Q: The target is an OsmC family protein from Chloroflexota bacterium: MKEGSMANDDLVVNRVRSASTATPGRSISQVRDRQLVIDEPTHLGGPGEEVTPADAFLAGVSACGVLLVQGRARETAVRLEKIEVNLVAVRRRSDTSVFQRIDMSFQFTGPSPQQADQLVEHYKSH

The starting minibinder is: DPNVRRYRMRIYNIDLNEVEGDLDAEELEELARQLEESEDPDEQAELKQQILEMLRAAGLDEVAESLSKSFGVRIGVDPGSNRMIIIILERL

Predicted complex (target, then binder):
């Protein structure tokens, strides 16, 4: 057993490069051959036209919810016609570095009530 | 649509330093674990009631209200940050 190190097949590596632009408060993040433009909101001096850093993070969280549930449904042969996740995240204005509450609303089309319970319970556990 | 099922998962991040009164967060964590593992409806009701009483006694009435309507709950305590995470599942 390798002590203090991890084998390459134990690791998932994501590479992201983010850079400033000529527009104050606007950044561009590069992932493979794709790009994300991320803005500070206008009250922090940014353009406020593209998603904010918090929005991008939370989109990742809600998308993960969708994809994990879809994967579980496939593993358990549950017919999942549609899944939608809506997310509301709350932070104190005095401390925007910590989320106080996150509400995730799941809407499933296809599964029985018992199957739907199982899918959302699986997500809660992970 | 009769095939649509709706749920809400609420994740509370509680700063134990700001909680009024005494709250044994580790006891809450254990009770929630026992509740999650229980298959006896009477035991489940009793455990849930104990958790609710502790939350209300600590002034966490909003959390208690959400939990009272829940069908699933998980509680985790991080002693390093002195925070308690409560995850509550509700059918809508």
């Amino acid at each position: 057993m390798k002590e203090g190190s991890m084998a390459n097949d134990d690791l998932v590596v994501n590479r992201v490069r983010s850079a400033s632009t000529a527009t104050p408060g606007r950044s561009i993040s590069q992932v493979r051959d794709r790009q994300l433009v991320i803005d500070e909101p206008t009250h922090l001096g940014g353009p406020g036209e593209e998603v904010t850093p918090a929005d991008a993070f939370l989109a990742g969280v809600s998308a993960c919810g969708v994809l994990l549930v879809q994967g579980r449904a496939r593993e358990t042969a549950v017919r999942l016609e549609k899944i939608e996740v809506n997310l509301v995240a709350v932070r104190r204005r005095s401390d925007t570095s910590v989320f106080q509450r996150i509400d995730m609303s799941f809407q499933f089309t296809g599964p029985s009530p018992q199957q739907a319970d199982q899918l959302v319970e699986h997500y809660k556990s992970h | 649509d009769p095939n649509v099922r709706r749920y809400r998962m609420r994740i509370y991040n509680i700063d134990l330093n700001e909680v009024e009164g005494d709250l044994d967060a580790e006891e809450l964590e254990e009770l929630a674990r026992q509740l999650e593992e229980s298959e006896d409806p009477d035991e489940q009701a009793e455990l849930k009631q104990q958790i609710l009483e502790m939350l209300r006694a600590a002034g966490l009435d909003e959390v208690a209200e959400s939990l009272s309507k829940s069908f699933g709950v998980r509680i985790g305590v991080d002693p390093g940050s002195n925070r308690m995470i409560i995850i509550i599942l509700e059918r809508l």

A: All structures and binding effects here are computed rather than measured.

Q: Binder G72, on its second strand, only grazes target K124. Is G72S a gain-of-affinity mutation?

A: No, predicted affinity is essentially unchanged. Serine hydrogen-bonds to target E121 and K124, perhaps merely replacing their bonds to water. The starting design remains the incumbent, the best so far.

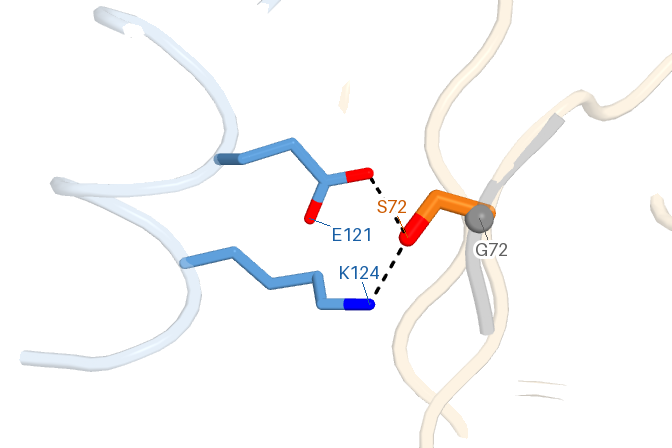
G72S beside target E121 and K124, with the old side chain gray, the new one orange and target residues blue. These views use one predicted model apiece and draw its polar contacts as dashes; the text follows the consensus of the predictions, so the two can differ.

Q: Binder R10 forms a salt bridge with target D103, and binder E36 with target K124. Suppose someone swaps in R10K and E36L. Would that be an upgrade?

A: No, a predicted downgrade. The candidate has no reliably placed pose, so its contacts are unknown. Disrupted charge pairing is plausible, but either mutation could be responsible.

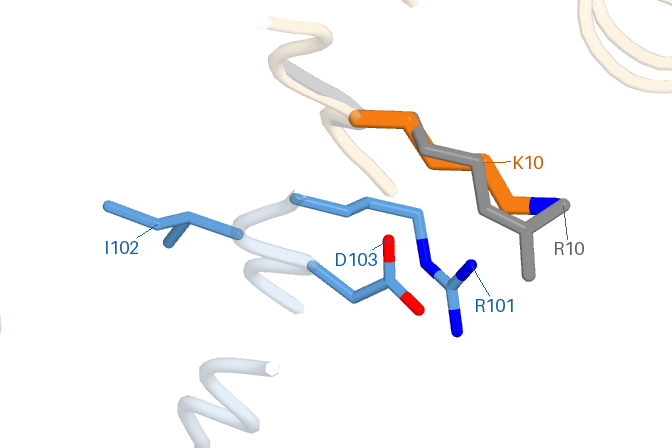
R10K beside target R101, I102 and D103.

Q: Binder R74 hydrogen-bonds to the backbone of target S125, while R83, on the binder's third strand, skims target V98. Do R74Q and R83P make a better binder?

A: No, it is predicted to be no different. Glutamine only brushes target K124 and proline makes no lasting contact, suggesting that the S125 bond is dispensable.

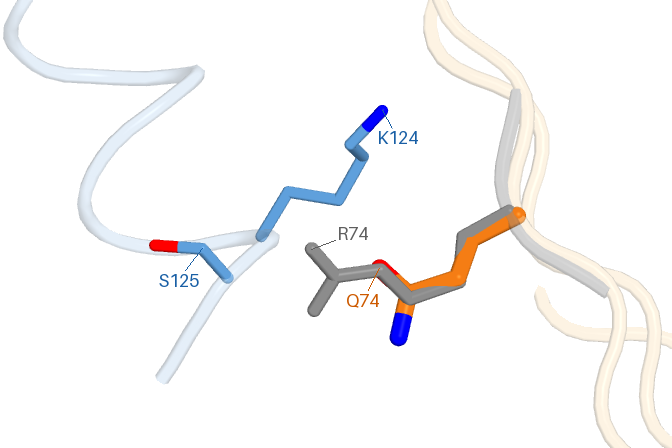
R74Q beside target K124 and S125.

Q: Binder R10 pairs with target D103, and binder R91 with target D117. Should R10Y and R91A go into affinity maturation?

A: No; they are predicted to undermine binding, and no dependable pose emerges. Neither replacement can form a salt bridge, which may explain the loss, though their effects cannot be separated.

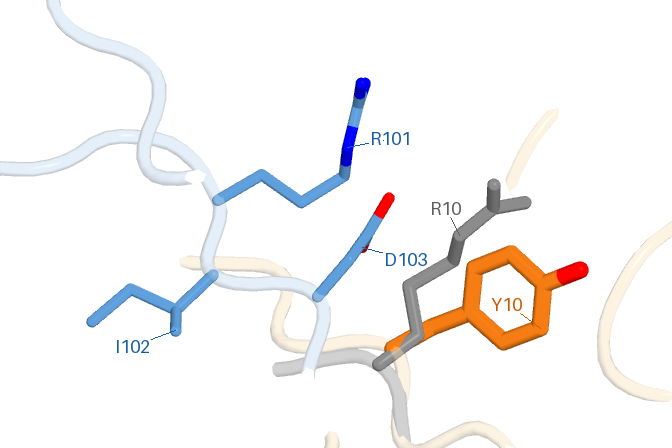
R10Y, overlaid on the earlier design's pose, beside target R101, I102 and D103.

Q: Binder Y7, on the first strand, touches target F108, A116 and V120 and hydrogen-bonds to D117. Binder L89 rests on the target helix at V120, E121 and K124. What's the likely effect of Y7I with L89I?

A: Likely no real change in predicted binding. Binder I7 loses target F108 and the D117 bonds, but both isoleucines still cover the helix, which may suffice.

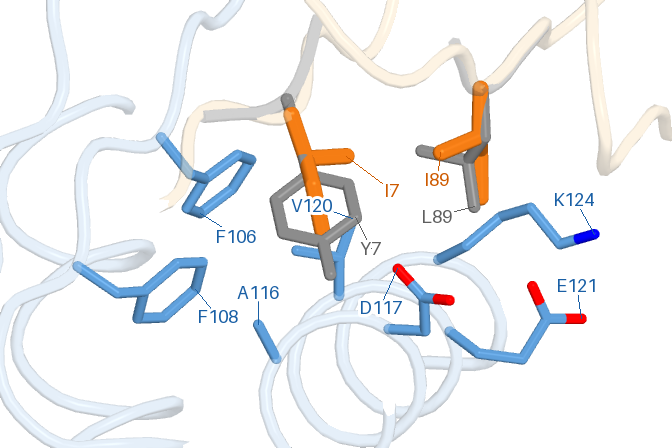
Y7I and L89I among target F106, F108, A116, D117, V120, E121 and K124.

Q: Next to binder Y7 and its helix contacts, binder R8 scarcely reaches target M104 and S105. Is Y7V with R8L a gain-of-affinity pair?

A: Yes, predicted affinity improves, and this candidate becomes the incumbent. Valine keeps the backbone bond to target F106 and the contact with V120, leucine lies against target D103 and S105, and binder F71 and R91 settle against target D117. Smaller nonpolar side chains may allow a closer fit, though neither mutation alone can be credited.

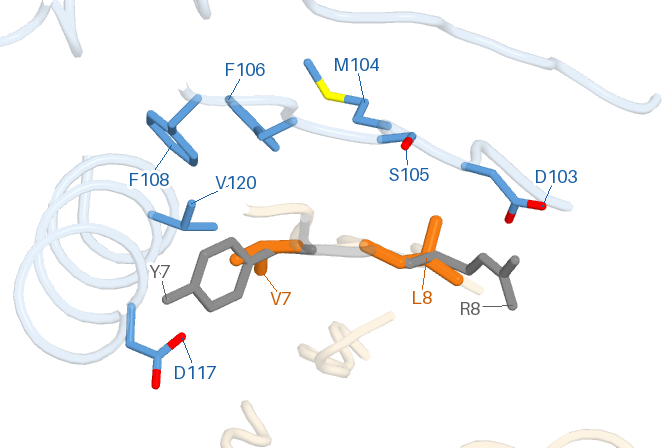
Y7V and R8L among target D103, M104, S105, F106, F108, D117 and V120.

Q: Binder R83 still just skims target V98. Would R83P alone be an upgrade?

A: No, a computed downgrade. Proline makes no stable contact, binder L8 loses target D103, and binder M9 loses target Y123, although binder E90 gains a salt bridge to target K124. The contacts don't explain why proline is tolerated in the earlier candidate with R74Q.

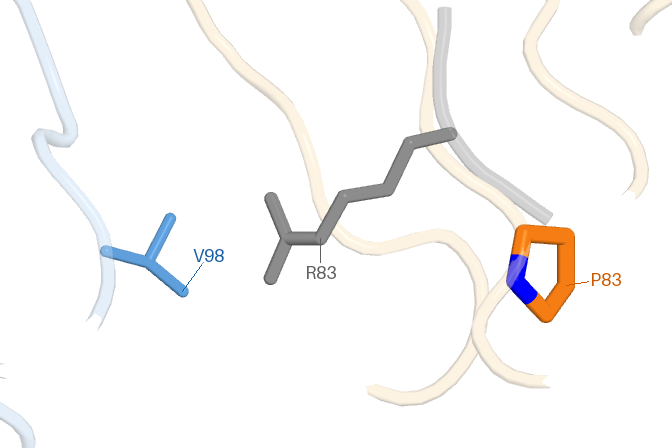
R83P beside target V98.

Q: Binder Y12 leans on target R101, and binder E18, in a loop, forms a salt bridge with target R92. Do Y12I and E18S make a better binder?

A: No, modelled binding is no different. Isoleucine only grazes target Q100 and R101, serine disengages, and binder E62 loses its bridge to R101. These bridges may contribute little.

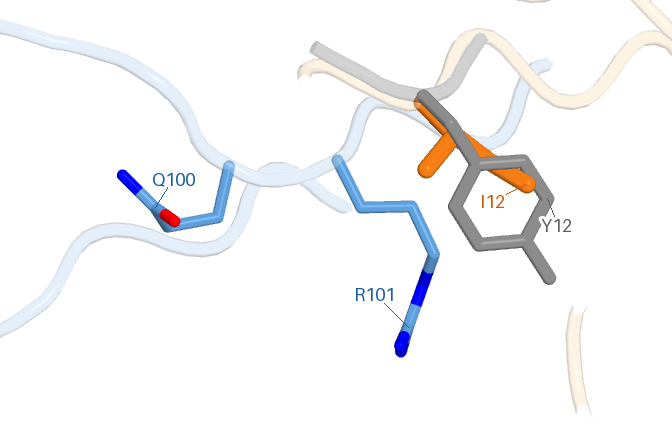
Y12I beside target Q100 and R101.

Q: Binder E62, in the third helix, pairs with target R101, and binder F71 touches target D117. Should E62D and F71Y go into affinity maturation?

A: They are optional; predicted binding seems unaffected. The shorter aspartate loses its bridge, while tyrosine adds a hydrogen bond to the backbone of target D117. The effects may cancel, or both may be small.

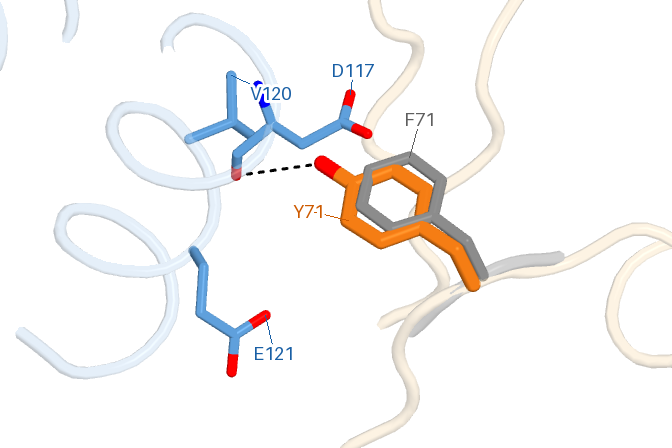
F71Y beside target D117, V120 and E121.

Q: The side chain of binder V7 meets target V120. What's the likely effect of V7L?

A: Likely no real change in computed binding. Leucine also reaches target F108 and A116, while binder R91 loses some packing against target D117. Valine appears large enough, and it stays.

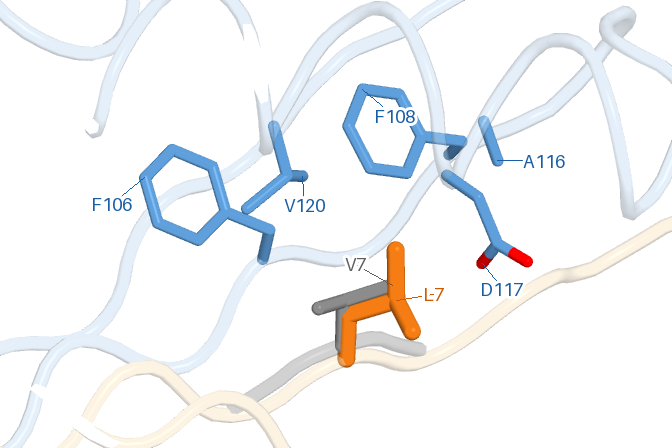
V7L among target F106, F108, A116, D117 and V120.

Q: Is R83E, reversing the charge where the binder brushes target V98, a gain-of-affinity mutation?

A: No, predicted affinity is about the same. Glutamate finds no lasting partner, and the bridge from binder E18 to target R92 disappears, again suggesting that it is expendable.

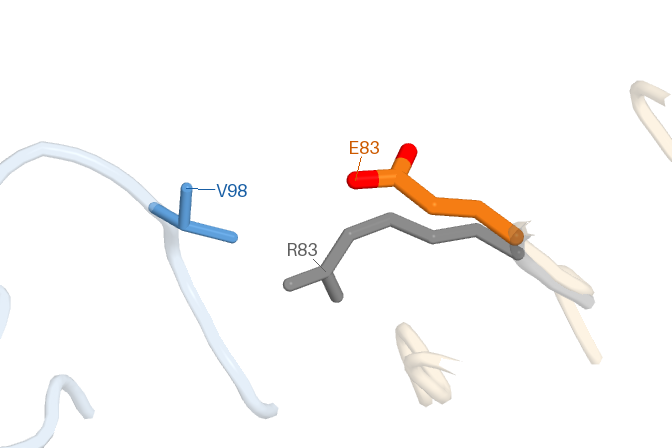
R83E beside target V98.

Q: Binder L8 lies against target D103 and S105, and the binder's terminal L92 grazes S105. Suppose someone swaps in L8P and L92M. Is that an upgrade?

A: No, a predicted downgrade, with no trustworthy pose. Proline lacks a backbone NH and may distort the binder strand that pairs with the target, although L92M cannot be excluded as a cause.

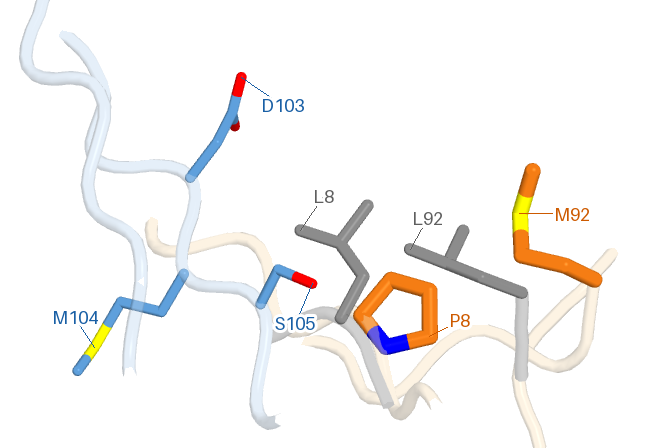
L8P and L92M beside target D103, M104 and S105.

Q: Binder R6 hydrogen-bonds to target Q107, and binder L89 covers target V120, E121 and K124. Do R6F and L89D make a better binder?

A: No, it is predicted to be a worse one. Phenylalanine touches Q107 without the hydrogen bond. Aspartate bridges to K124 but abandons V120 and sits near negatively charged E121, while binder E36 loses its own K124 bridge. The lost bond, lost packing and repulsion could all contribute.

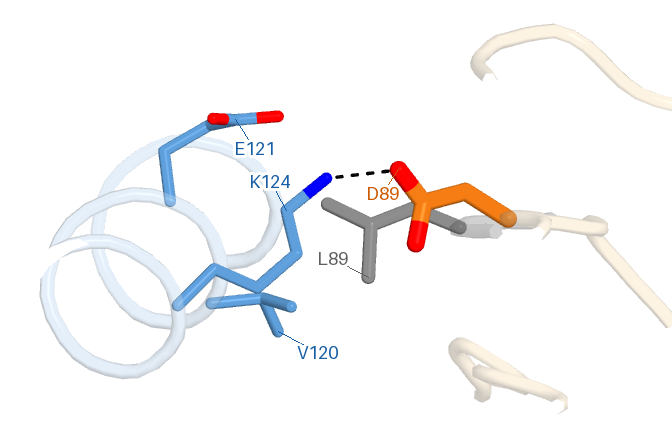
L89D beside target V120, E121 and K124.

Q: Binder Y12 rests on target R101, and binder G72 hardly reaches target E121 and K124. Should Y12W and G72S go into affinity maturation?

A: Yes; they are predicted to boost binding, and both enter the incumbent. Tryptophan lies against R101 and serine hydrogen-bonds to E121 and K124, while binder E62 loses its bridge. Since G72S alone is neutral in the starting design, the broader ring against arginine may be what helps, but Y12W is not isolated.

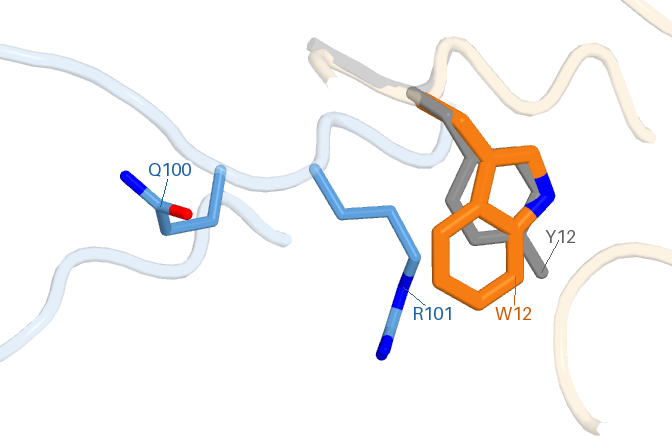
Y12W beside target Q100 and R101.

Q: Binder R5 opens the first strand, bonding to the backbone of target F108 and touching F108, S112, P113 and A116. Binder L8 contacts target D103. What's the likely effect of R5P with L8I?

A: Likely a loss in predicted binding. Proline retains a backbone bond and most contacts, and isoleucine shifts to target S105. Binder R6 loses its hydrogen bond to target Q107, and binder R10 its packing against target R101. Either mutation may unsettle the strand.

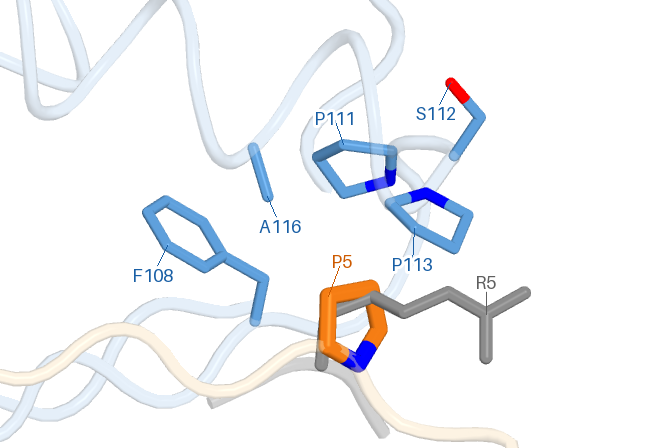
R5P beside target F108, P111, S112, P113 and A116.

Q: Binder R74 now sits near target K124, another positive charge, and binder I87 touches that lysine. Is R74T with I87T a gain-of-affinity pair?

A: Yes, computed affinity improves, giving a new incumbent. Binder T74 hydrogen-bonds to K124, binder T87 stays against it, and binder M9 gains contact with target M104. Trading repulsion for a hydrogen bond is a plausible reason, though I87T may contribute.

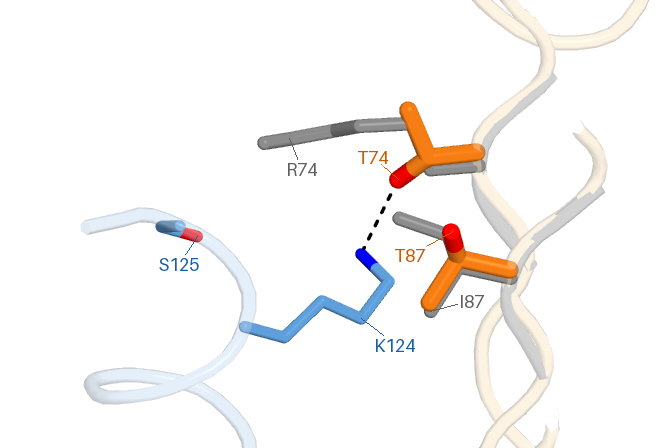
R74T and I87T beside target K124 and S125.

Q: Binder R5 still spans target F108, S112, P113 and A116. Would swapping in R5T be an upgrade?

A: Yes, a predicted upgrade, and it joins the incumbent. Threonine keeps the backbone bond to F108 and touches P113 and A116, while binder R91 shifts its packing from target D117 to P113. Unlike proline, threonine favors strands, and its small size may make room for R91.

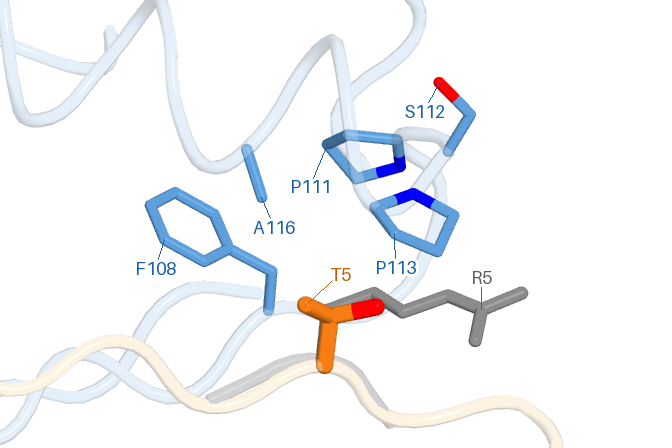
R5T beside target F108, P111, S112, P113 and A116.

Q: Binder L8 contacts target D103, and binder R83 grazes target V98. Do L8Y and R83G make a better binder?

A: No, a far worse one by prediction. Tyrosine meets target S105 instead, glycine has no stable contact, and binder R10 loses its packing against target R101. A bulky ring or a loosened third strand may be to blame, but the contacts don't explain so large a drop.

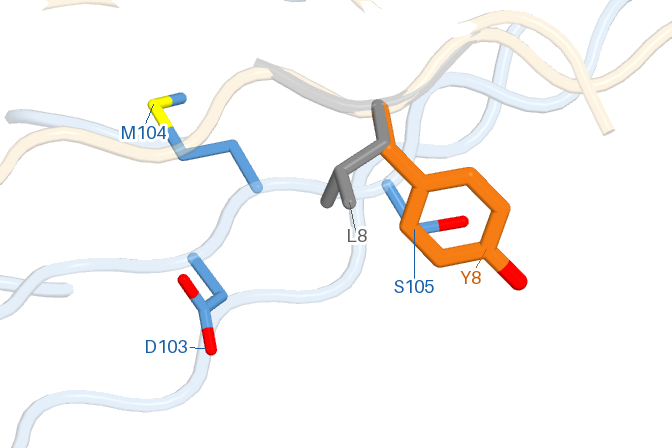
L8Y beside target D103, M104 and S105.

Q: Which candidate is best overall?

A: The incumbent carrying R5T, Y7V, R8L, Y12W, G72S, R74T and I87T is predicted to bind far better than the start, with a confidently modelled interface.

Its sequence is: DPNVTRVLMRIWNIDLNEVEGDLDAEELEELARQLEESEDPDEQAELKQQILEMLRAAGLDEVAESLSKSFSVTIGVDPGSNRMIITILERL

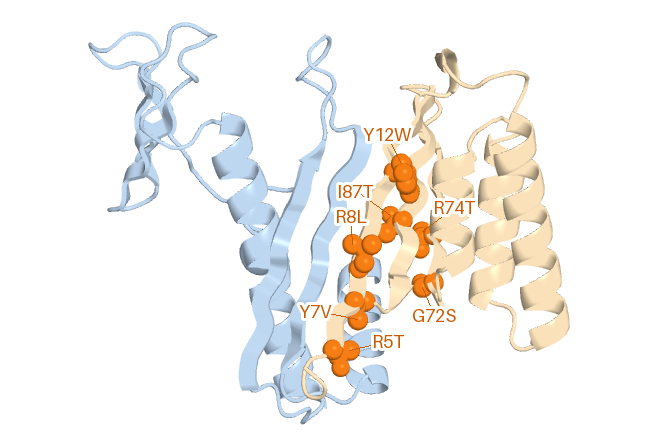
The final complex, with the target pale blue, the binder pale orange and side chains that differ from the start as orange spheres.

Q: What does this target want from a binder?

A: The predictions favor an intact first strand, with binder positions 5, 7, 9, 11 and 13 making backbone hydrogen bonds to target F108, F106, M104, I102 and Q100. Along it, they favor threonine at 5, valine or leucine at 7, leucine at 8 and tryptophan at 12 against target R101. Binder M9, never varied, lies against target M104, Y123 and K124.

Facing the target helix, they favor a nonpolar side chain at binder 89 over target V120, and small hydroxyl-bearing ones at binder 72, 74 and 87 around target K124. Binder R6, R10, E36 and R91 seem worth keeping for target Q107, D103, K124 and D117, respectively, whereas the salt bridges from binder E18 and E62 look dispensable.

The predictions disfavor proline in the binder's first strand, tyrosine at 8, aspartate at 89, and glycine or proline at 83. Most of this evidence comes from paired mutations, so individual contributions remain uncertain.